Q: What is the target, and where does the binder sit?

A: It is a DUF6318 family protein from Nocardioides simplex. The binder, a 65-residue minibinder, lays its first helix across several strands and nearby loops. All structures and binding outcomes here are computed, and none comes from an experiment.

Q: The target sequence is: MGRLRWSWWVGRARARWRACVVALAVVLAGGGFSGCDGGSGSPSPSVRSPEVSVSGSPTGVADPSPALMVPVLPGAAKEASEEGARAFVGYYWELVNYAQATGDVRRLRRVSGPRCTACSDFTSRVLEQYQSGGRIIGGTNSVTIDDVREVTTNTASAFGFKVIATVSYDAQTILAQDGAQDRRSPGSEVFTAYLLWVDSKRWRLDVLQVASR

The starting binder, our first parent, is: QVILSPEEKAFDRMIRRIIPDLEDPIGHTQFTIVYLDYKNLDFSKPSAILAELQKQKAEAEAKLQ

What does mutating the binder's glutamate 61 to phenylalanine and leucine 64 to proline do to binding?

A: It sharply weakens predicted binding, leaving no reliable pose. Glu61, in the second helix, has no lasting target contact, while Leu64, in the tail, rests against the target's Arg14. Proline may disrupt that contact, but the two effects cannot be separated.

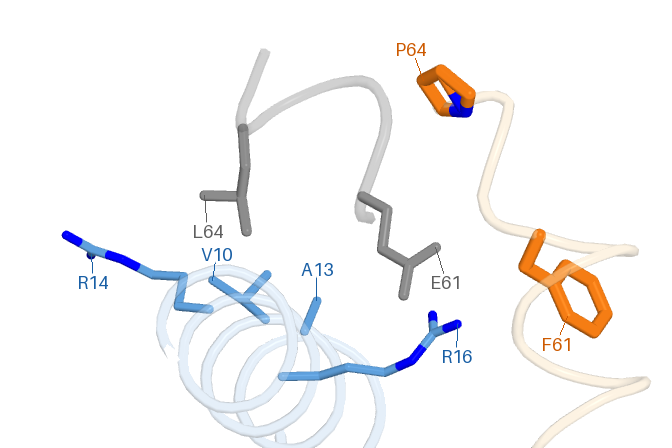
Glutamate 61 to phenylalanine and leucine 64 to proline near the target's Arg14 and Arg16, with old side chains gray, new ones orange and target residues blue. The close-ups each come from a single predicted structure, whose polar contacts are dashed; a bond that most other predictions lack is treated as absent in the text.

Q: Does binding rise after arginine 13 to serine and aspartate 21 to glutamate?

A: No, it is predicted to fall steeply. In the first helix, Arg13 only grazes the target's Asn154 and Asp21 has no regular partner. Such sparse contacts do not explain why the variant finds no dependable pose.

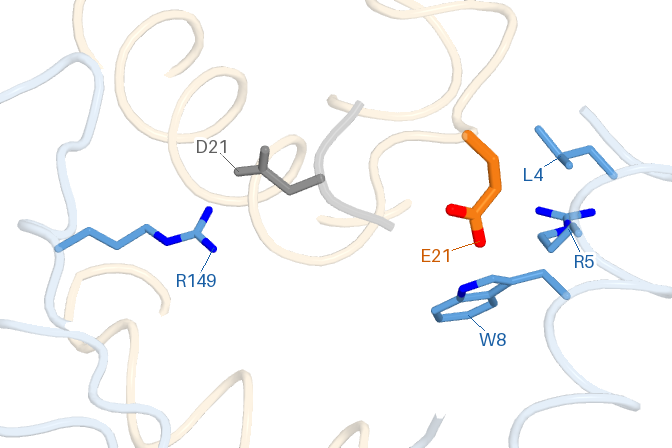
Aspartate 21 to glutamate near the target's Arg5, Trp8 and Arg149.

Q: Do leucine 22 to aspartate and proline 25 to glutamate make the binder less effective?

A: Yes, far less in the prediction, with no settled pose. Leu22 makes backbone hydrogen bonds to the target's Trp8 and Arg12, and Pro25 lies against its Trp8 and Trp9. Two acids probably suit this aromatic patch poorly.

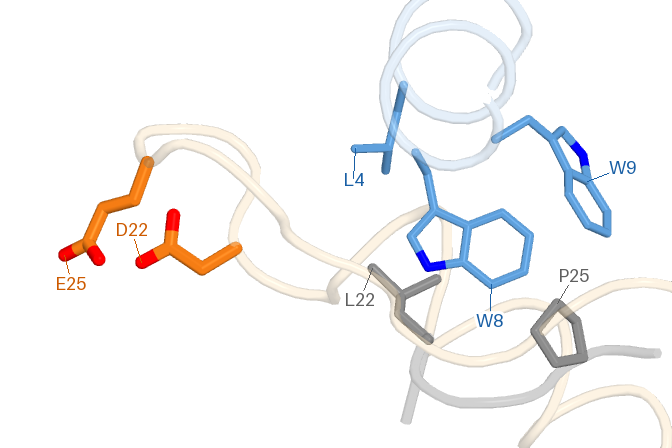
Leucine 22 to aspartate and proline 25 to glutamate beside the target's Trp8 and Trp9.

Q: What do phenylalanine 31 to asparagine and tyrosine 38 to arginine do?

A: Modelled binding weakens greatly, and the placement becomes uncertain. Phe31 nestles among the target's Val151, Tyr194, Leu196 and Val207. Tyr38 covers its Leu196 and Val198 and hydrogen bonds to the backbone of Asp199. Polar replacements likely forfeit this hydrophobic packing, though either could be responsible.

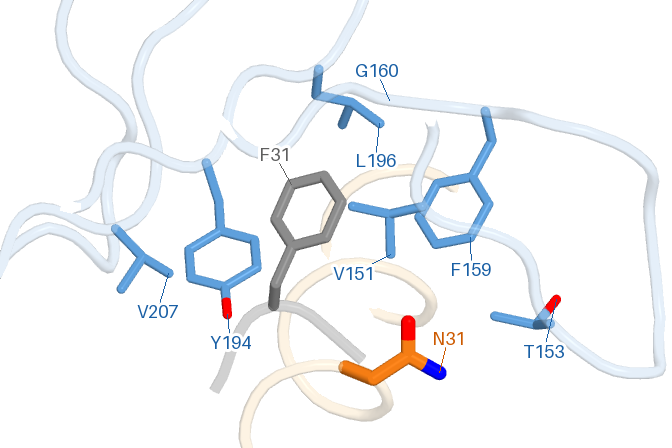
Phenylalanine 31 to asparagine among the target's Val151, Tyr194, Leu196 and Val207.

Q: Is binding higher after glutamate 23 to serine and aspartate 24 to glutamate?

A: No, it is expected to be much lower, without a trustworthy pose. Glu23 makes a backbone hydrogen bond to the target's Arg12, and Asp24 brushes its Thr192, Tyr194 and Gln209. Side-chain length may matter here, but these contacts do not settle the cause.

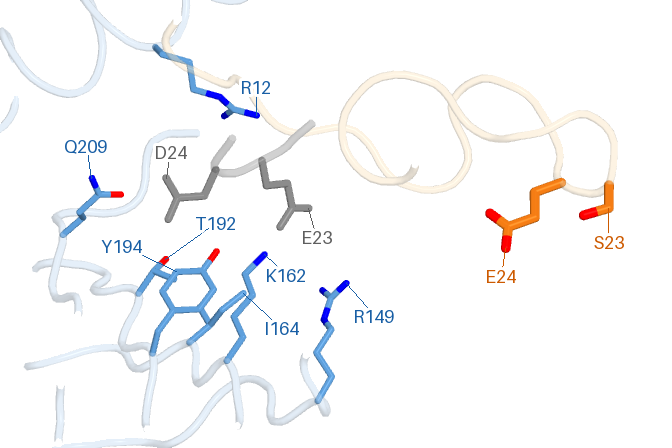
Glutamate 23 to serine and aspartate 24 to glutamate near the target's Arg12, Lys162 and Tyr194.

Q: Do glutamate 23 to lysine and glycine 27 to arginine render the binder less effective?

A: Yes, predicted binding drops heavily, and no clear pose emerges. Gly27 lies just off the target's Tyr194, Val207 and Gln209, where arginine may not fit. Lysine also brings positive charge near the target's Arg12. Either could be the problem.

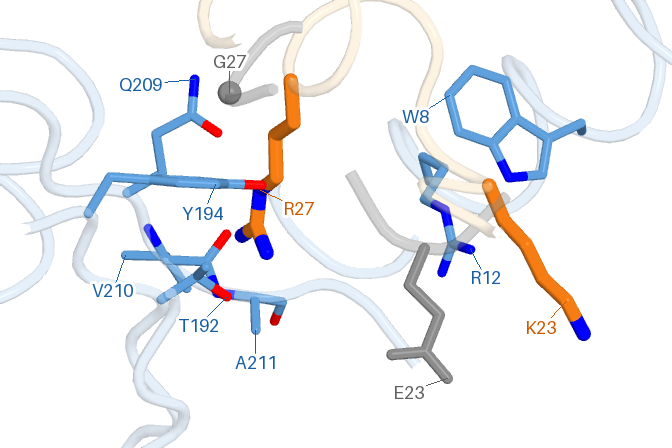
Glutamate 23 to lysine and glycine 27 to arginine near the target's Arg12, Tyr194 and Gln209.

Q: What does glutamate 61 to lysine do alone?

A: It greatly weakens computed binding, so the starting design remains the parent. Neither residue holds a target contact, yet the pose shifts. The binder's Leu53, Gln56 and Lys57 leave the target's Trp9, while Ile19 gains a contact with the target's Thr153 and Glu23 a salt bridge with its Arg149. The effect seems indirect.

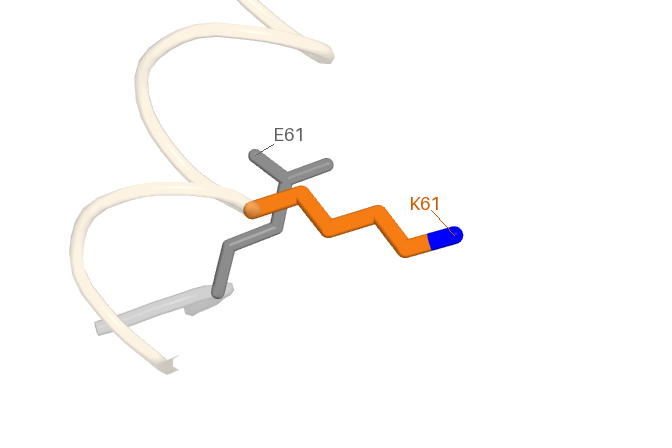
Glutamate 61 to lysine, with no target residue near enough to draw.

Q: Does binding rise after asparagine 40 to glycine and glutamate 61 to arginine?

A: Yes, it is predicted to rise, and this becomes the parent. Position 40, in the binder's loop, has no steady contact before or after, and Arg61 only skims the target's Ser212. As the pose shifts, Asp24 gains a salt bridge to the target's Lys162, and Glu23 a backbone hydrogen bond to its Gln209. Gln30 loses its own bond to Gln209, and Leu53 and Gln56 leave the target's Trp9. Neither mutation can take sole credit, and the lysine step suggests positive charge at 61 is not enough.

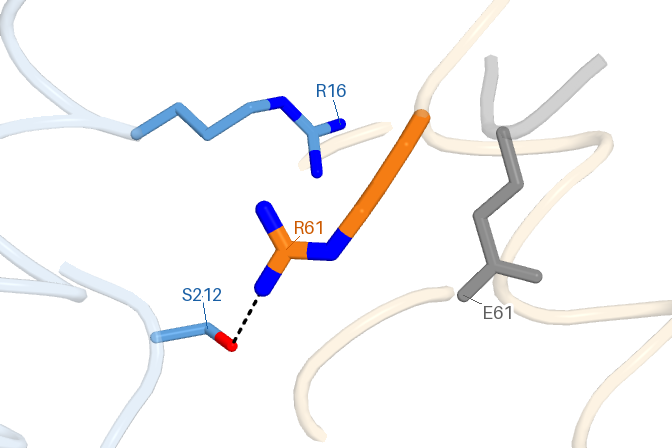
Glutamate 61 to arginine near the target's Arg16 and Ser212.

Q: Does valine 34 to leucine make the binder less effective?

A: Yes, much less in the model, which finds no convincing pose. Val34, in the first helix, fits against the target's Arg115 and Asp206. Leucine is also hydrophobic but longer, which suggests that space is tight.

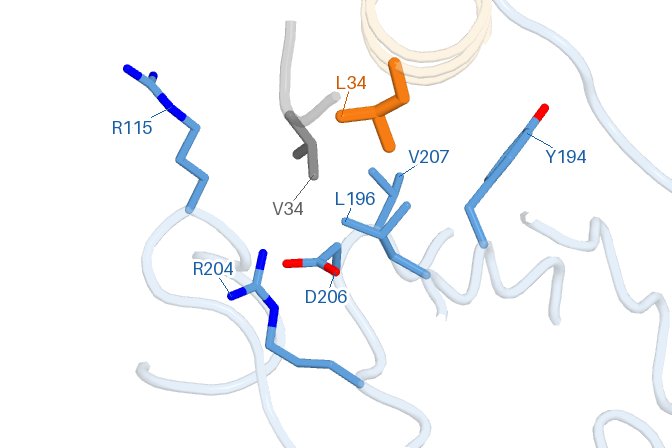
Valine 34 to leucine beside the target's Arg115, Leu196 and Asp206.

Q: What do arginine 17 to lysine and phenylalanine 43 to isoleucine do?

A: Nothing notable; predicted binding holds about steady, and the parent is kept. Position 17 has no stable contact either way. Phe43, in the loop, leans on the target's Arg115, which isoleucine hardly reaches. The pose shifts and Arg61 meets the target's Trp17, perhaps compensating.

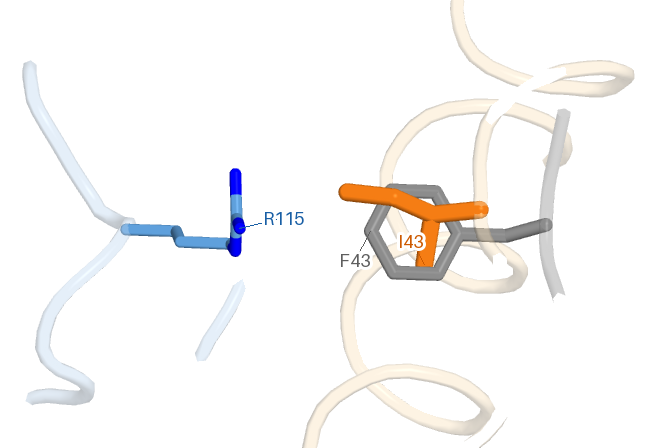
Phenylalanine 43 to isoleucine beside the target's Arg115.

Q: Does binding increase after tyrosine 35 to methionine and lysine 57 to leucine?

A: Yes, modelled binding increases, and both mutations carry forward. Tyr35 touches the target's Thr153 and Ala156, whereas methionine settles against its Ala158. Lys57 grazes the target's Ser212, and leucine has no lasting contact. The pose shifts, breaking Asp24's salt bridge to the target's Lys162. Flexible methionine may suit this loop of small residues, though leucine could also contribute.

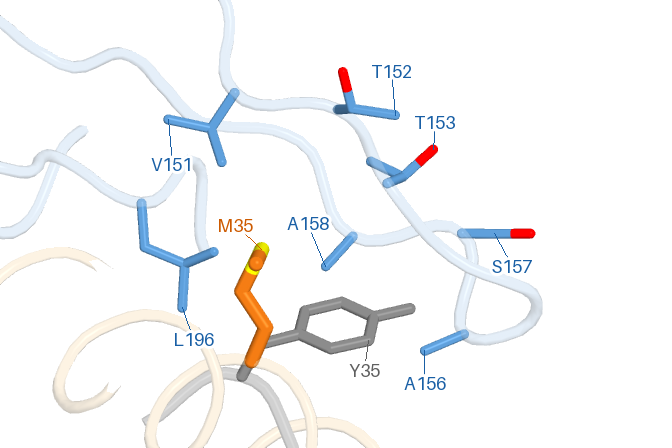
Tyrosine 35 to methionine beside the target's Thr153, Ala156 and Ala158.

Q: Do tyrosine 38 to phenylalanine and arginine 61 to alanine leave the binder less effective?

A: Yes, far less by prediction, with no secure pose. Phenylalanine keeps the ring but lacks the hydroxyl that can bond to the backbone of the target's Asp199. Alanine removes a likely repulsion from the target's Arg3. That makes the hydroxyl a suspect, but position 61 has proved sensitive even without contacts.

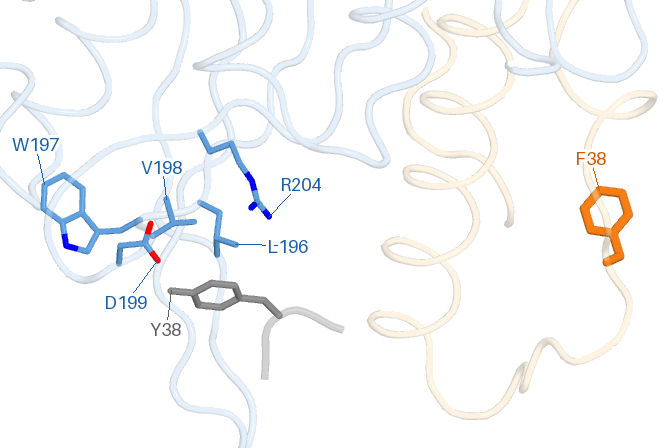
Tyrosine 38 to phenylalanine near the target's Leu196, Val198 and Asp199.

Q: What does proline 20 to lysine do to binding?

A: It strengthens predicted binding, giving a new parent. Pro20 brushes the target's Ser212, and lysine lightly touches both Ser212 and Arg213. Nearby, Glu23 now rests on the target's Ala211, and Asp24 regains its salt bridge to Lys162. Removing a rigid proline from the first helix may let these neighbours seat better.

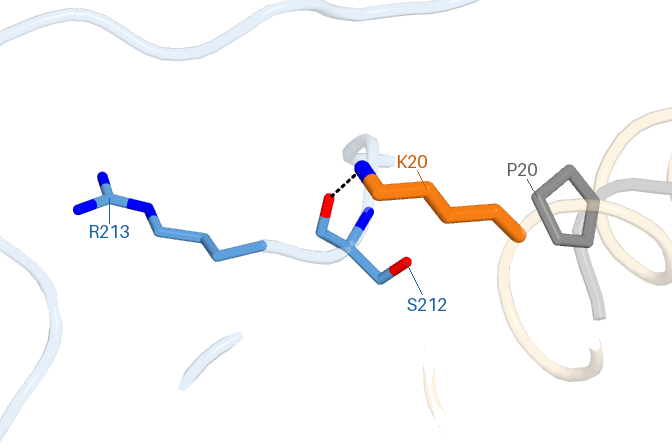
Proline 20 to lysine beside the target's Ser212 and Arg213.

Q: Does binding rise after valine 34 to glutamine?

A: No, it is expected to fall sharply. Valine's packing against the target's Arg115 and Asp206 disappears, and the binder adopts a different pose where glutamine has no steady partner. Both longer replacements, one nonpolar and one polar, fare badly, pointing to size or shape.

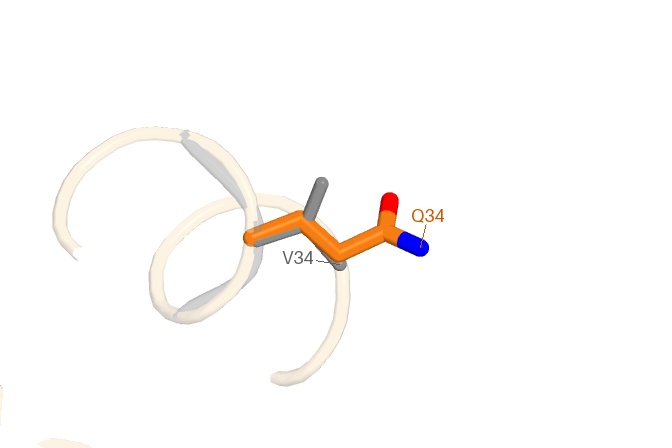
Valine 34 to glutamine, with no target residue within drawing range.

Q: Does lysine 39 to isoleucine render the binder less effective?

A: Yes, much less in the prediction. Lys39, at the end of the first helix, lies along the target's Ala156 and Ala158. Isoleucine keeps neither contact, and the binder sits differently. A long, flexible chain may fit this loop better than a branched one.

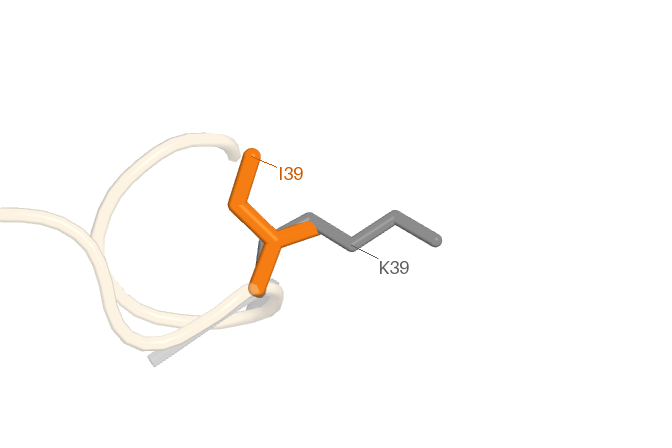
Lysine 39 to isoleucine, with no target residue close enough to show.

Q: Which design is best overall?

A: It combines proline 20 to lysine, tyrosine 35 to methionine, asparagine 40 to glycine, lysine 57 to leucine and glutamate 61 to arginine. Its predicted binding is far better than the start's, with a confidently modelled interface.

Its sequence is: QVILSPEEKAFDRMIRRIIKDLEDPIGHTQFTIVMLDYKGLDFSKPSAILAELQKQLAEARAKLQ

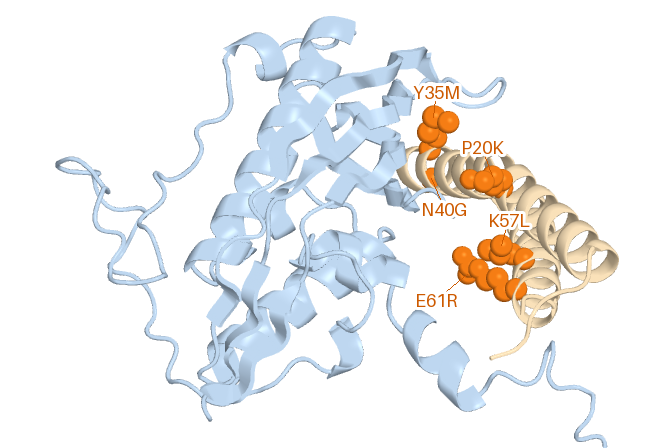
The final complex, with the target pale blue, the binder pale orange and the changed side chains as orange spheres.

Q: What does this target want from a binder?

A: The predictions favor an interface carried by one helix. At its centre are aromatic Phe31, on the target's hydrophobic strands, and Tyr38, packing on Leu196 and Val198 and bonding to the backbone of Asp199. Compact Val34 and acidic Asp37 meet the target's Arg115. Glu23 hydrogen bonds to the target's Gln209 and Ser212, while Asp24 pairs with its Lys162. Flexible Met35 and Lys39 line the target's loop around Ala158, and lysine is preferred to proline at binder position 20.

They disfavor longer side chains at 34, isoleucine at 39 and, on the evidence of paired mutations only, polar replacements for the aromatics at 31 and 38, acids at 22 and 25, and basic residues at 23 and 27. Positions with little contact, such as 61, also need care, since changing them can shift the whole predicted pose.